The starting design is a helical minibinder of 65 residues that sits against the loops of a C-type lectin domain-containing protein from Clupeocephala. Nothing here is measured: every structure and every outcome is a computed prediction.

Target sequence: LVQMLLWSFVLCKSSALLFCPSHWVPYGGNCYYLVRDKKMWRDALAACHREGGDLASIHNIEEQSFIISQTGYLPTDVLWIGLNDQRNQLLFEWSDHSHVTFTQWLTGEPSHVTNIQEDCVLIRGKVSPVTLIGKWSTNSCSRYRSYICKIPKGMFNQL

Starting binder: QELSDEQFFARIQRQLQVMPPVEKVFLEKFGKKFGVKDPKKEAPKLSPAQRKEVVDYFRSKPKKQ

Computed backbone of the complex, before any changes:
């Protein structure tokens, strides 16, 4: 009984104490970090994995808007995200294996040029007019781009 | 690691909602064959045999590289 009450109390406090590491920006149950060091997609993914997360997946317009407005994103940034069709042509998937239920494609994307393999997806930089900033397009996975990582929030002693 | 046929078909169904090239390819390959004009609405109604044909088709496409 006492043990049961202690566990209940701890679980309640633990849930209230989920946080992000220093310099990561919280949103919902996750933490986001925009990295301006440019990497090929695979290397960006590996870098996010080393932080305990993945290249960001984006599941609704609210999450998209958060990324564009609250992570330090600049209109000149071009950011890898986790979306790609490297495994099955045309069948895009998030690297974190979440379902693809939302997209924000730039008009005409995803492009499918027969002579150029563009299997990885990025958030585009500034495009006029301002309403097109942050739209997604495909790009060669070997291009060097900034990127954004996403990890779940952790316990307060998860350092 | 490898999705079951049912799981793979569910992935295709989700893709049909948000990926115009997937919808286009589906219509080109299966539209007349299955009598489907709107894959977004009609894919859930496909028979198990039709679903397997769709799964086999998309599984058979290799990586582009």
């Amino acid at each position: 009984l006492v043990q049961m009450l202690l566990w209940s109390f701890v679980l309640c406090k633990s849930s209230a104490l989920l946080f992000c590491p220093s310099h990561w920006v919280p949103y919902g149950g996750n933490c986001y970090y925009l990295v301006r060091d440019k990497k090929m997609w695979r290397d960006a993914l590996a870098a996010c994995h080393r932080e305990g997360g993945d290249l960001a997946s984006i599941h609704n317009i609210e999450e998209q808007s958060f990324i564009i407005s609250q992570t330090g994103y600049l209109p000149t940034d071009v950011l890898w995200i986790g979306l790609n069709d490297q495994r099955n042509q045309l069948l895009f998937e998030w690297s974190d294996h979440s379902h693809v239920t939302f997209t924000q494609w730039l008009t005409g994307e995803p492009s499918h040029v027969t002579n150029i393999q563009e299997d990885c997806v990025l958030i585009r930089g500034k495009v006029s007019p301002v309403t097109l900033i942050g739209k997604w397009s495909t790009n060669s996975c070997s291009r060097y781009r900034s990127y954004i990582c996403k990890i779940p929030k952790g316990m307060f002693n998860q350092l | 690691q490898e999705l079951s046929d049912e799981q793979f078909f569910a992935r295709i169904q989700r893709q049909l909602q948000v990926m115009p090239p997937v919808e286009k390819v589906f219509l080109e390959k299966f539209g007349k064959k299955f009598g489907v004009k709107d894959p977004k609405k009609e894919a859930p109604k496909l028979s198990p045999a039709q679903r397997k044909e769709v799964v086999d088709y998309f599984r058979s496409k290799p990586k582009k590289q």

The binder's first helix lays F8, R11 and Q15 along target L91 and its neighbours. Binder M19, in the following loop, rests on target F92, T103 and W105, while the second helix meets L90, L91 and P110. In the binder's tail, K64 forms salt bridges with target D85 and D119. Each trial mutates the best design so far, called the reference, and is compared with it.

Problem: In the first helix, F8 lies against target N88 and L91, and R14 against H99. What does F8I+R14K do?

Solution: Predicted binding is about the same, and the reference stays. I8 only grazes its old partners and K14 has no lasting contact. The binder shifts, however, and new hydrogen bonds from its Y57 and F58 backbone to target Q89 may compensate.

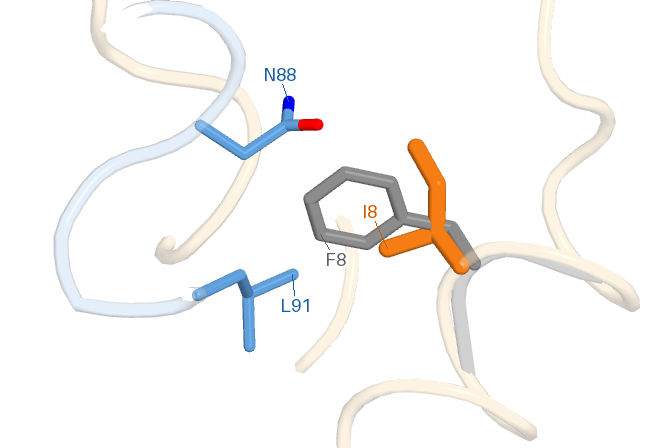
F8I near target N88 and L91, with the old binder laid onto the new pose, the old side chain gray, the new one orange and target residues blue. Each close-up shows one of several predicted models, with close polar atoms joined by dashes; a bond that most other predictions lack is treated as absent in the text.

Problem: Binder Q15 touches target L91 and hydrogen-bonds to the F92 backbone, while K61 in the tail touches Q89. How does Q15W+K61H fare?

Solution: It is predicted to bind worse. No reliable pose emerges, so the cause is uncertain, though bulky tryptophan may be unable to reproduce the glutamine's hydrogen bond.

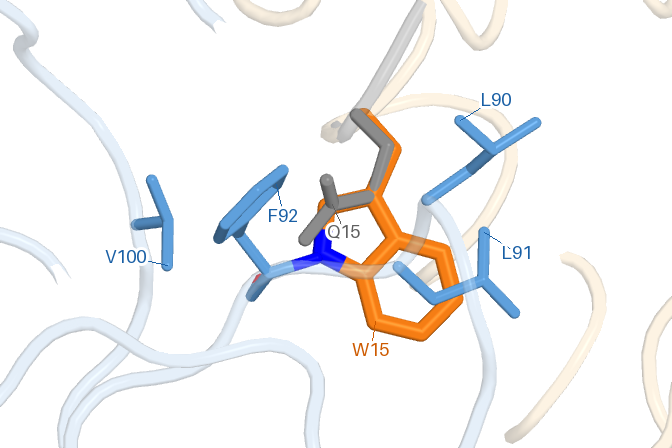
Q15W with target L90, L91, F92 and V100.

Problem: Binder R11 forms a salt bridge with target E93, hydrogen-bonds to N88 and the L91 backbone, and lies near the similarly charged R87. M19 rests on target F92, T103 and W105. What follows from R11W+M19I?

Solution: The pair is predicted to boost binding greatly and becomes the reference. W11 spreads over target R87, N88, L91 and E93 and hydrogen-bonds to the F92 backbone. I19 meets F92, W105 and P110, and the backbone of binder V18 gains a hydrogen bond to W105. Relief of charge repulsion and better nonpolar packing may both contribute.

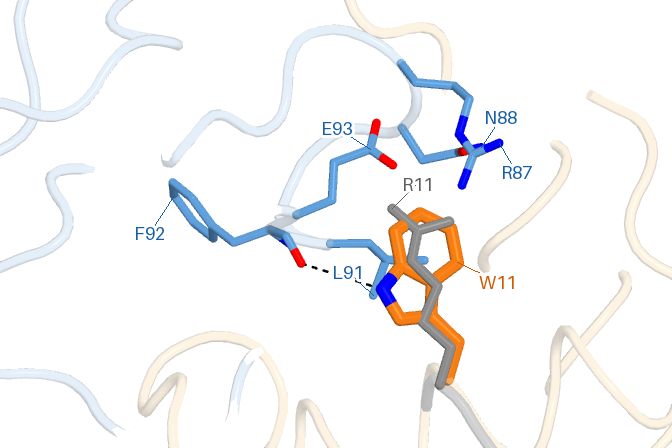
R11W among target R87, N88, L91, F92 and E93.

Problem: Binder W11 now covers target R87, N88, L91 and E93 and bonds to the F92 backbone. What happens with W11L?

Solution: Predicted binding diminishes. L11 only brushes target L91 and F92, suggesting that a hydrophobic side chain also needs enough size or flatness to cover this loop.

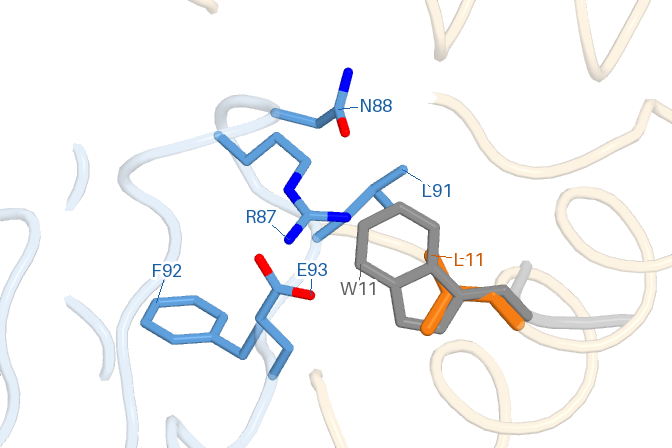
W11L beside target R87, N88, L91, F92 and E93.

Problem: Among the target residues that W11 touches are positive R87 and negative E93. What does W11E do?

Solution: This variant is predicted to bind far worse. E11 makes only glancing contact with target F92, H99 and V100, although binder K63 gains D119. Glutamate gives up the ring's packing and may be repelled by E93.

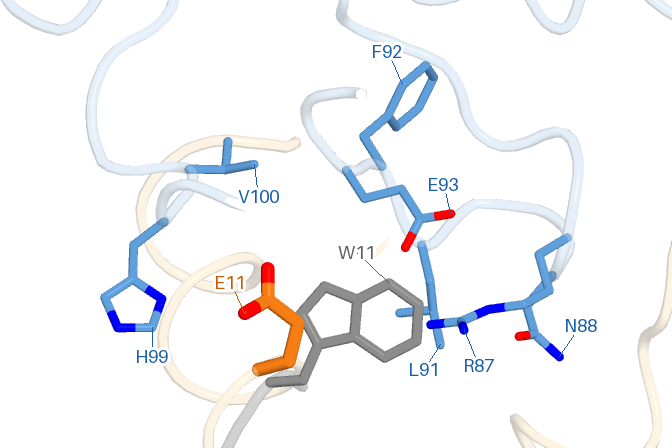
W11E with target R87, F92, E93, H99 and V100.

Problem: Binder Q15 lies on target L91 and F92, bonding to the latter's backbone, and K63 in the tail touches Q86 and R87. How does Q15V+K63L compare?

Solution: Predicted binding diminishes sharply, with no dependable pose. Valine's side chain cannot hydrogen-bond, a plausible cause, but the tail mutation may also matter.

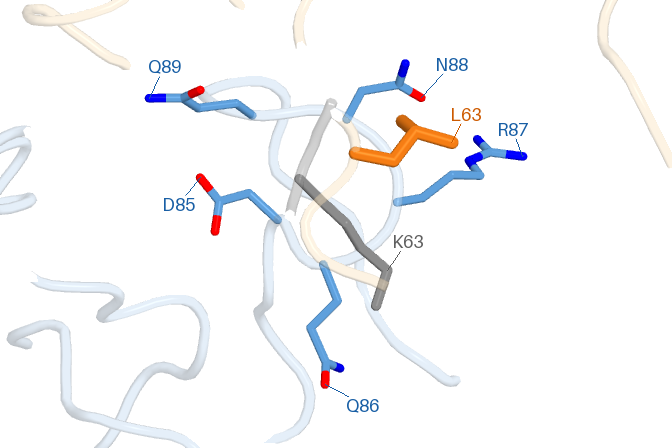
K63L near target Q86 and R87, with the variant laid onto the earlier design's pose.

Problem: Binder I19 sits against target F92, W105 and P110, and F58 in the fourth helix against L91. What comes of I19W+F58K?

Solution: The design is predicted to bind much worse, and its placement is uncertain. Tryptophan may crowd the site, while lysine puts a charge where a ring met a nonpolar surface.

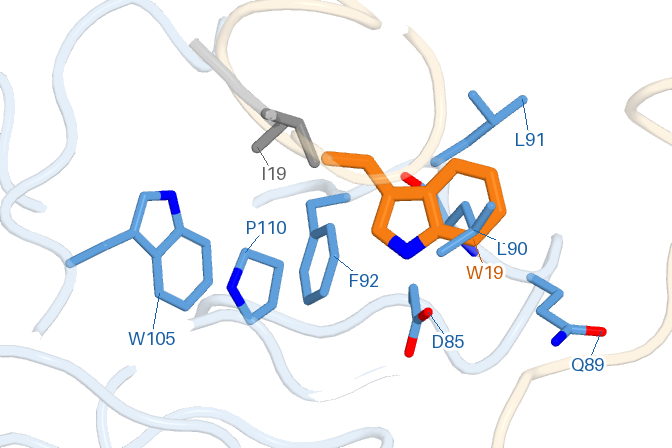
I19W near target F92, W105 and P110, with the variant laid onto the earlier design's pose.

Problem: Binder F8 touches target L91, and I19 touches F92, W105 and P110. What is the effect of F8L+I19M, which restores the original methionine?

Solution: It is predicted to diminish binding greatly. Without a trustworthy pose, the lost ring and the more flexible methionine both remain possible causes.

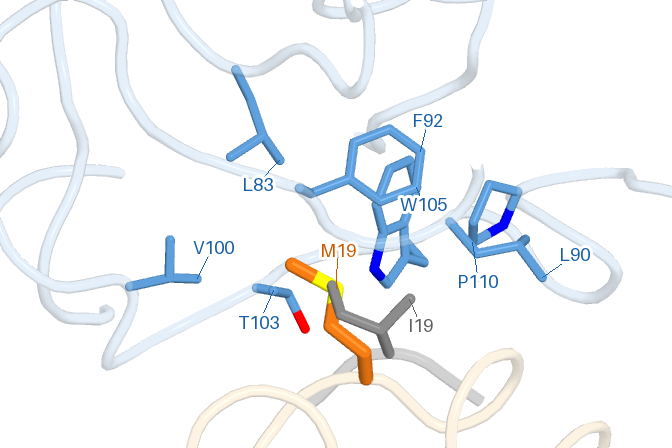
I19M among target F92, T103, W105 and P110.

Problem: Near the binder's N terminus, L3 grazes target R87, while F58 leans on L91. Where does L3I+F58S lead?

Solution: Predicted binding is far worse, and no clear pose forms. Removing the ring from target L91 seems the likelier cause, although neither mutation is tested alone.

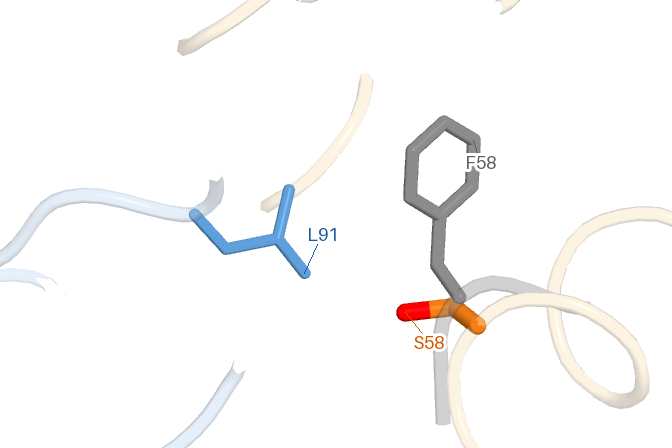
F58S beside target L91, with the variant laid onto the earlier design's pose.

Problem: The binder's first residue, Q1, lightly touches target R87. What does Q1H change?

Solution: Predicted binding is essentially unchanged, and the mutation is not kept. H1 holds no stable contact, so this end of the chain probably contributes little.

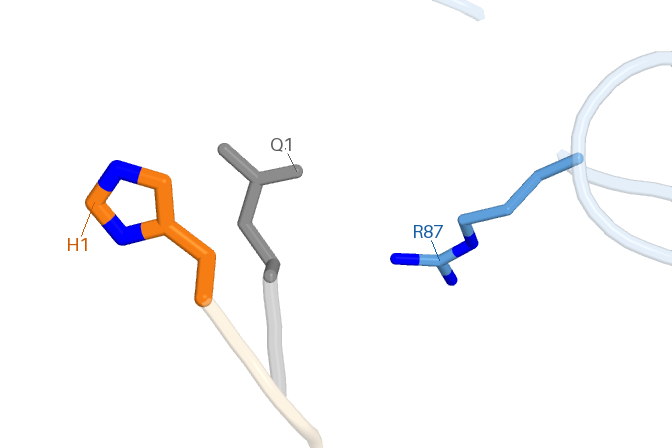
Q1H near target R87.

Problem: Binder W11 still lies across target R87, N88, L91 and E93, with its hydrogen bond to the F92 backbone. How does W11F fare?

Solution: It is predicted to bind better and becomes the reference. F11 keeps only the packing against target L91, so the contacts do not explain the gain. Given the leucine result, a compact aromatic ring may simply fit best.

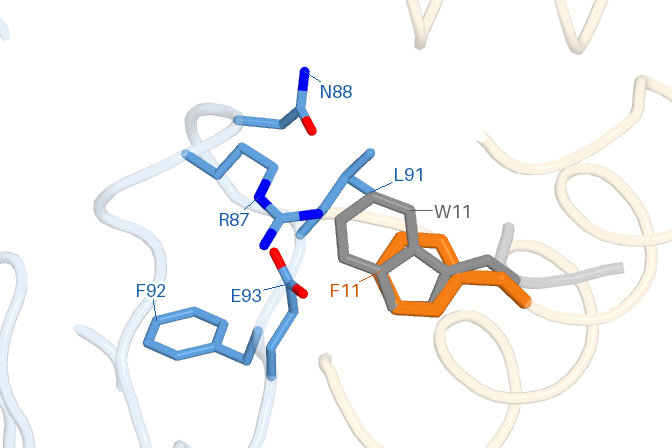
W11F with target R87, N88, L91, F92 and E93.

Problem: In this reference, I19 contacts target F92 and W105, and V22 in the second helix contacts L90. What does I19N+V22I do?

Solution: The pair is predicted to diminish binding severely and yields no reliable pose. Placing a polar amide against aromatic rings is probably costly, though the larger residue at 22 could contribute.

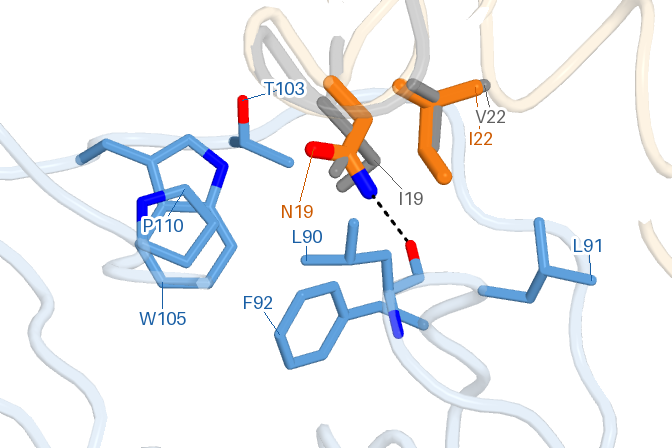
I19N+V22I near target L90, L91, F92 and W105.

Problem: Binder K32, in the second helix, has no lasting contact with the target. What happens with K32P?

Solution: Predicted binding stays about level, and the reference keeps K32. P32 makes no stable contact either. Proline often disturbs helices, but any disturbance here seems to spare the interface.

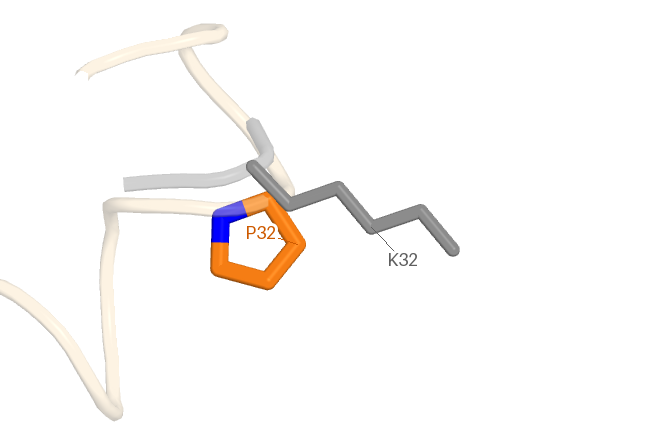
K32P, with no target residue close enough to draw.

Problem: Binder Q15 touches target L91 and F92 and bonds to the F92 backbone, while P21, early in the second helix, touches P110. How does Q15N+P21S compare?

Solution: It is predicted to boost binding, and both mutations are carried forward. N15 keeps the hydrogen bond and the L91 contact, and S21 still meets P110. Binder F8 and F11 gain target N88, F11 also gains F92, and V22 loses L90. The shorter amide may draw the first helix closer, or serine may let the backbone settle differently.

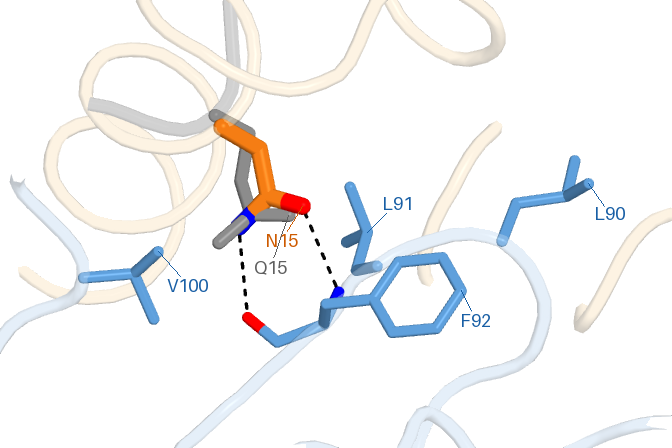
Q15N with target L90, L91, F92 and V100.

Problem: Binder S21 now rests against target P110. What follows from S21E?

Solution: The variant is predicted to bind worse. E21 leaves P110 and only skims target L90, which binder V22 regains. A long, charged side chain probably fits poorly beside the proline ring.

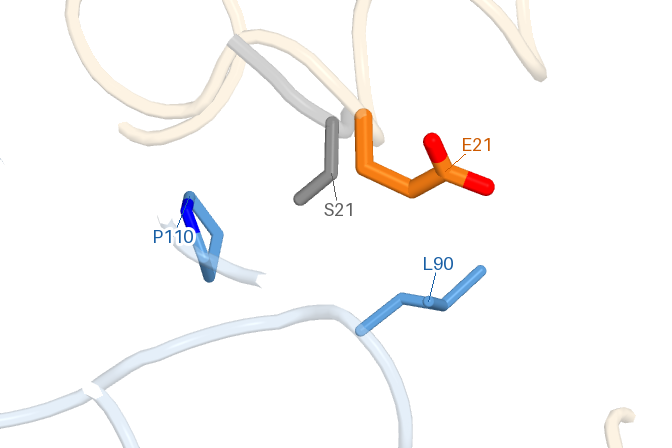
S21E near target L90 and P110.

Problem: Binder F11 covers target N88, L91, F92 and E93, and I19 meets F92, W105 and P110. What does F11N+I19Y do?

Solution: Predicted binding diminishes greatly, leaving no convincing pose. Asparagine removes the ring favored at 11, and tyrosine may be too large at 19.

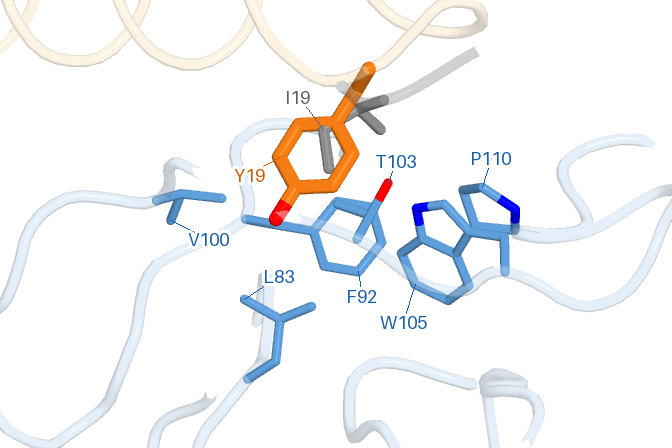
I19Y among target F92, T103, W105 and P110.

Problem: Binder I19 and S21 both touch target P110, and I19 also lies on F92 and W105. How does I19M+S21A fare?

Solution: It is predicted to bind far worse. M19 trades target P110 for T103, and A21 merely brushes L90. Among other shifts, binder F11 loses target N88, and P62 and K64 lose L90. Letting go of P110 may unsettle the wider interface, though the two mutations cannot be separated.

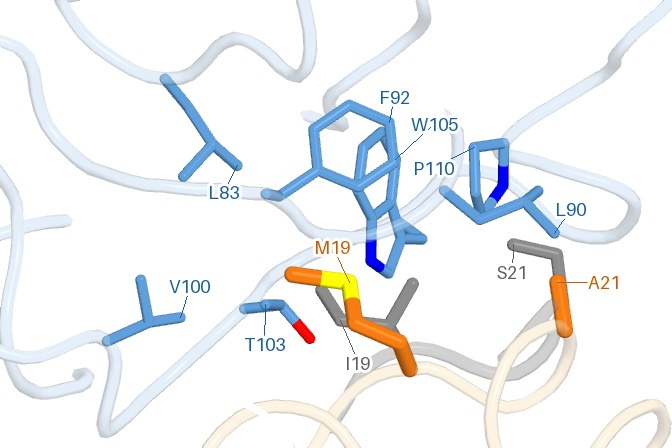
I19M+S21A with target L90, F92, T103, W105 and P110.

Problem: In the first helix, I12 lies against target L91, while S21 meets P110. What is the effect of I12E+S21N?

Solution: The pair is predicted to diminish binding steeply, and the binder cannot be placed with confidence. A charge against L91 may be unfavorable, as may a larger residue beside P110.

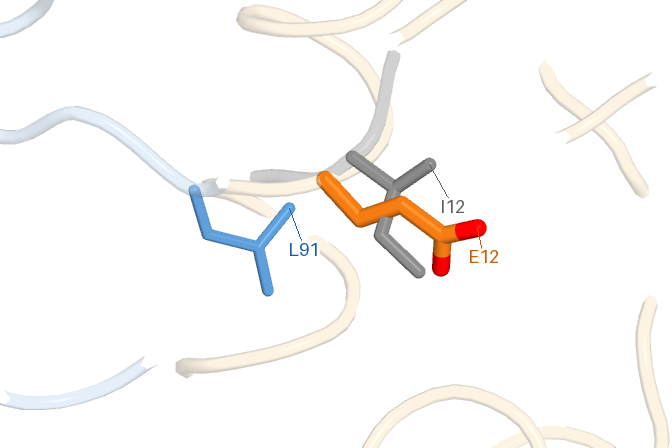
I12E beside target L91.

Problem: Binder P20 begins the second helix and touches target W105. What comes of P20W?

Solution: Predicted binding is worse. W20 reaches target G108, E109 and H112 and hydrogen-bonds to the E109 backbone, but leaves W105, and binder S21 loses P110. The new contacts apparently fail to repay the loss of the old ones, or of proline's rigidity.

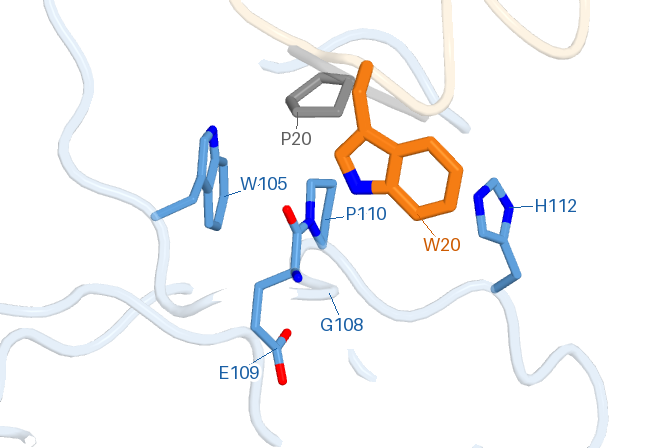
P20W with target W105, G108, E109, P110 and H112.

The best design overall carries R11F+Q15N+M19I+P21S and is predicted to bind far better than the start, with a confidently modelled interface.

Final binder: QELSDEQFFAFIQRNLQVIPSVEKVFLEKFGKKFGVKDPKKEAPKLSPAQRKEVVDYFRSKPKKQ

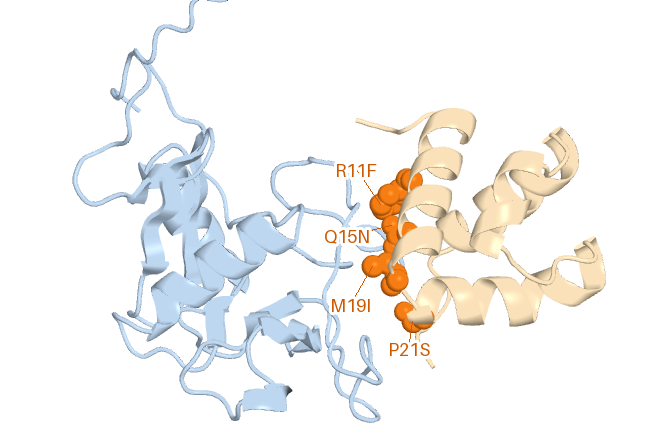
The final complex, with the target pale blue, the binder pale orange and side chains that differ from the start as orange spheres.

The predictions favor a binder that covers target L90 and L91 with nonpolar side chains, here F8, F11, I12, V22, V25, F58 and P62. Position 11 has the clearest preference, an aromatic ring: phenylalanine does better than tryptophan, which does better than leucine or glutamate.

Paired mutations suggest an amide at 15 to bond with the target's F92 backbone, and isoleucine at 19 to sit against F92, W105 and P110. Proline at 20 and serine at 21 preserve contact with target W105 and P110. Binder K64 supplies salt bridges to D85 and D119, though its importance is untested.

The predictions disfavor glutamate at 11 or 21 and tryptophan at 20. Less certainly, because the mutations come in pairs, they also disfavor nonpolar residues at 15, bulky, polar or flexible replacements at 19, and polar or charged residues at 12 and 58, where the binder covers target L91.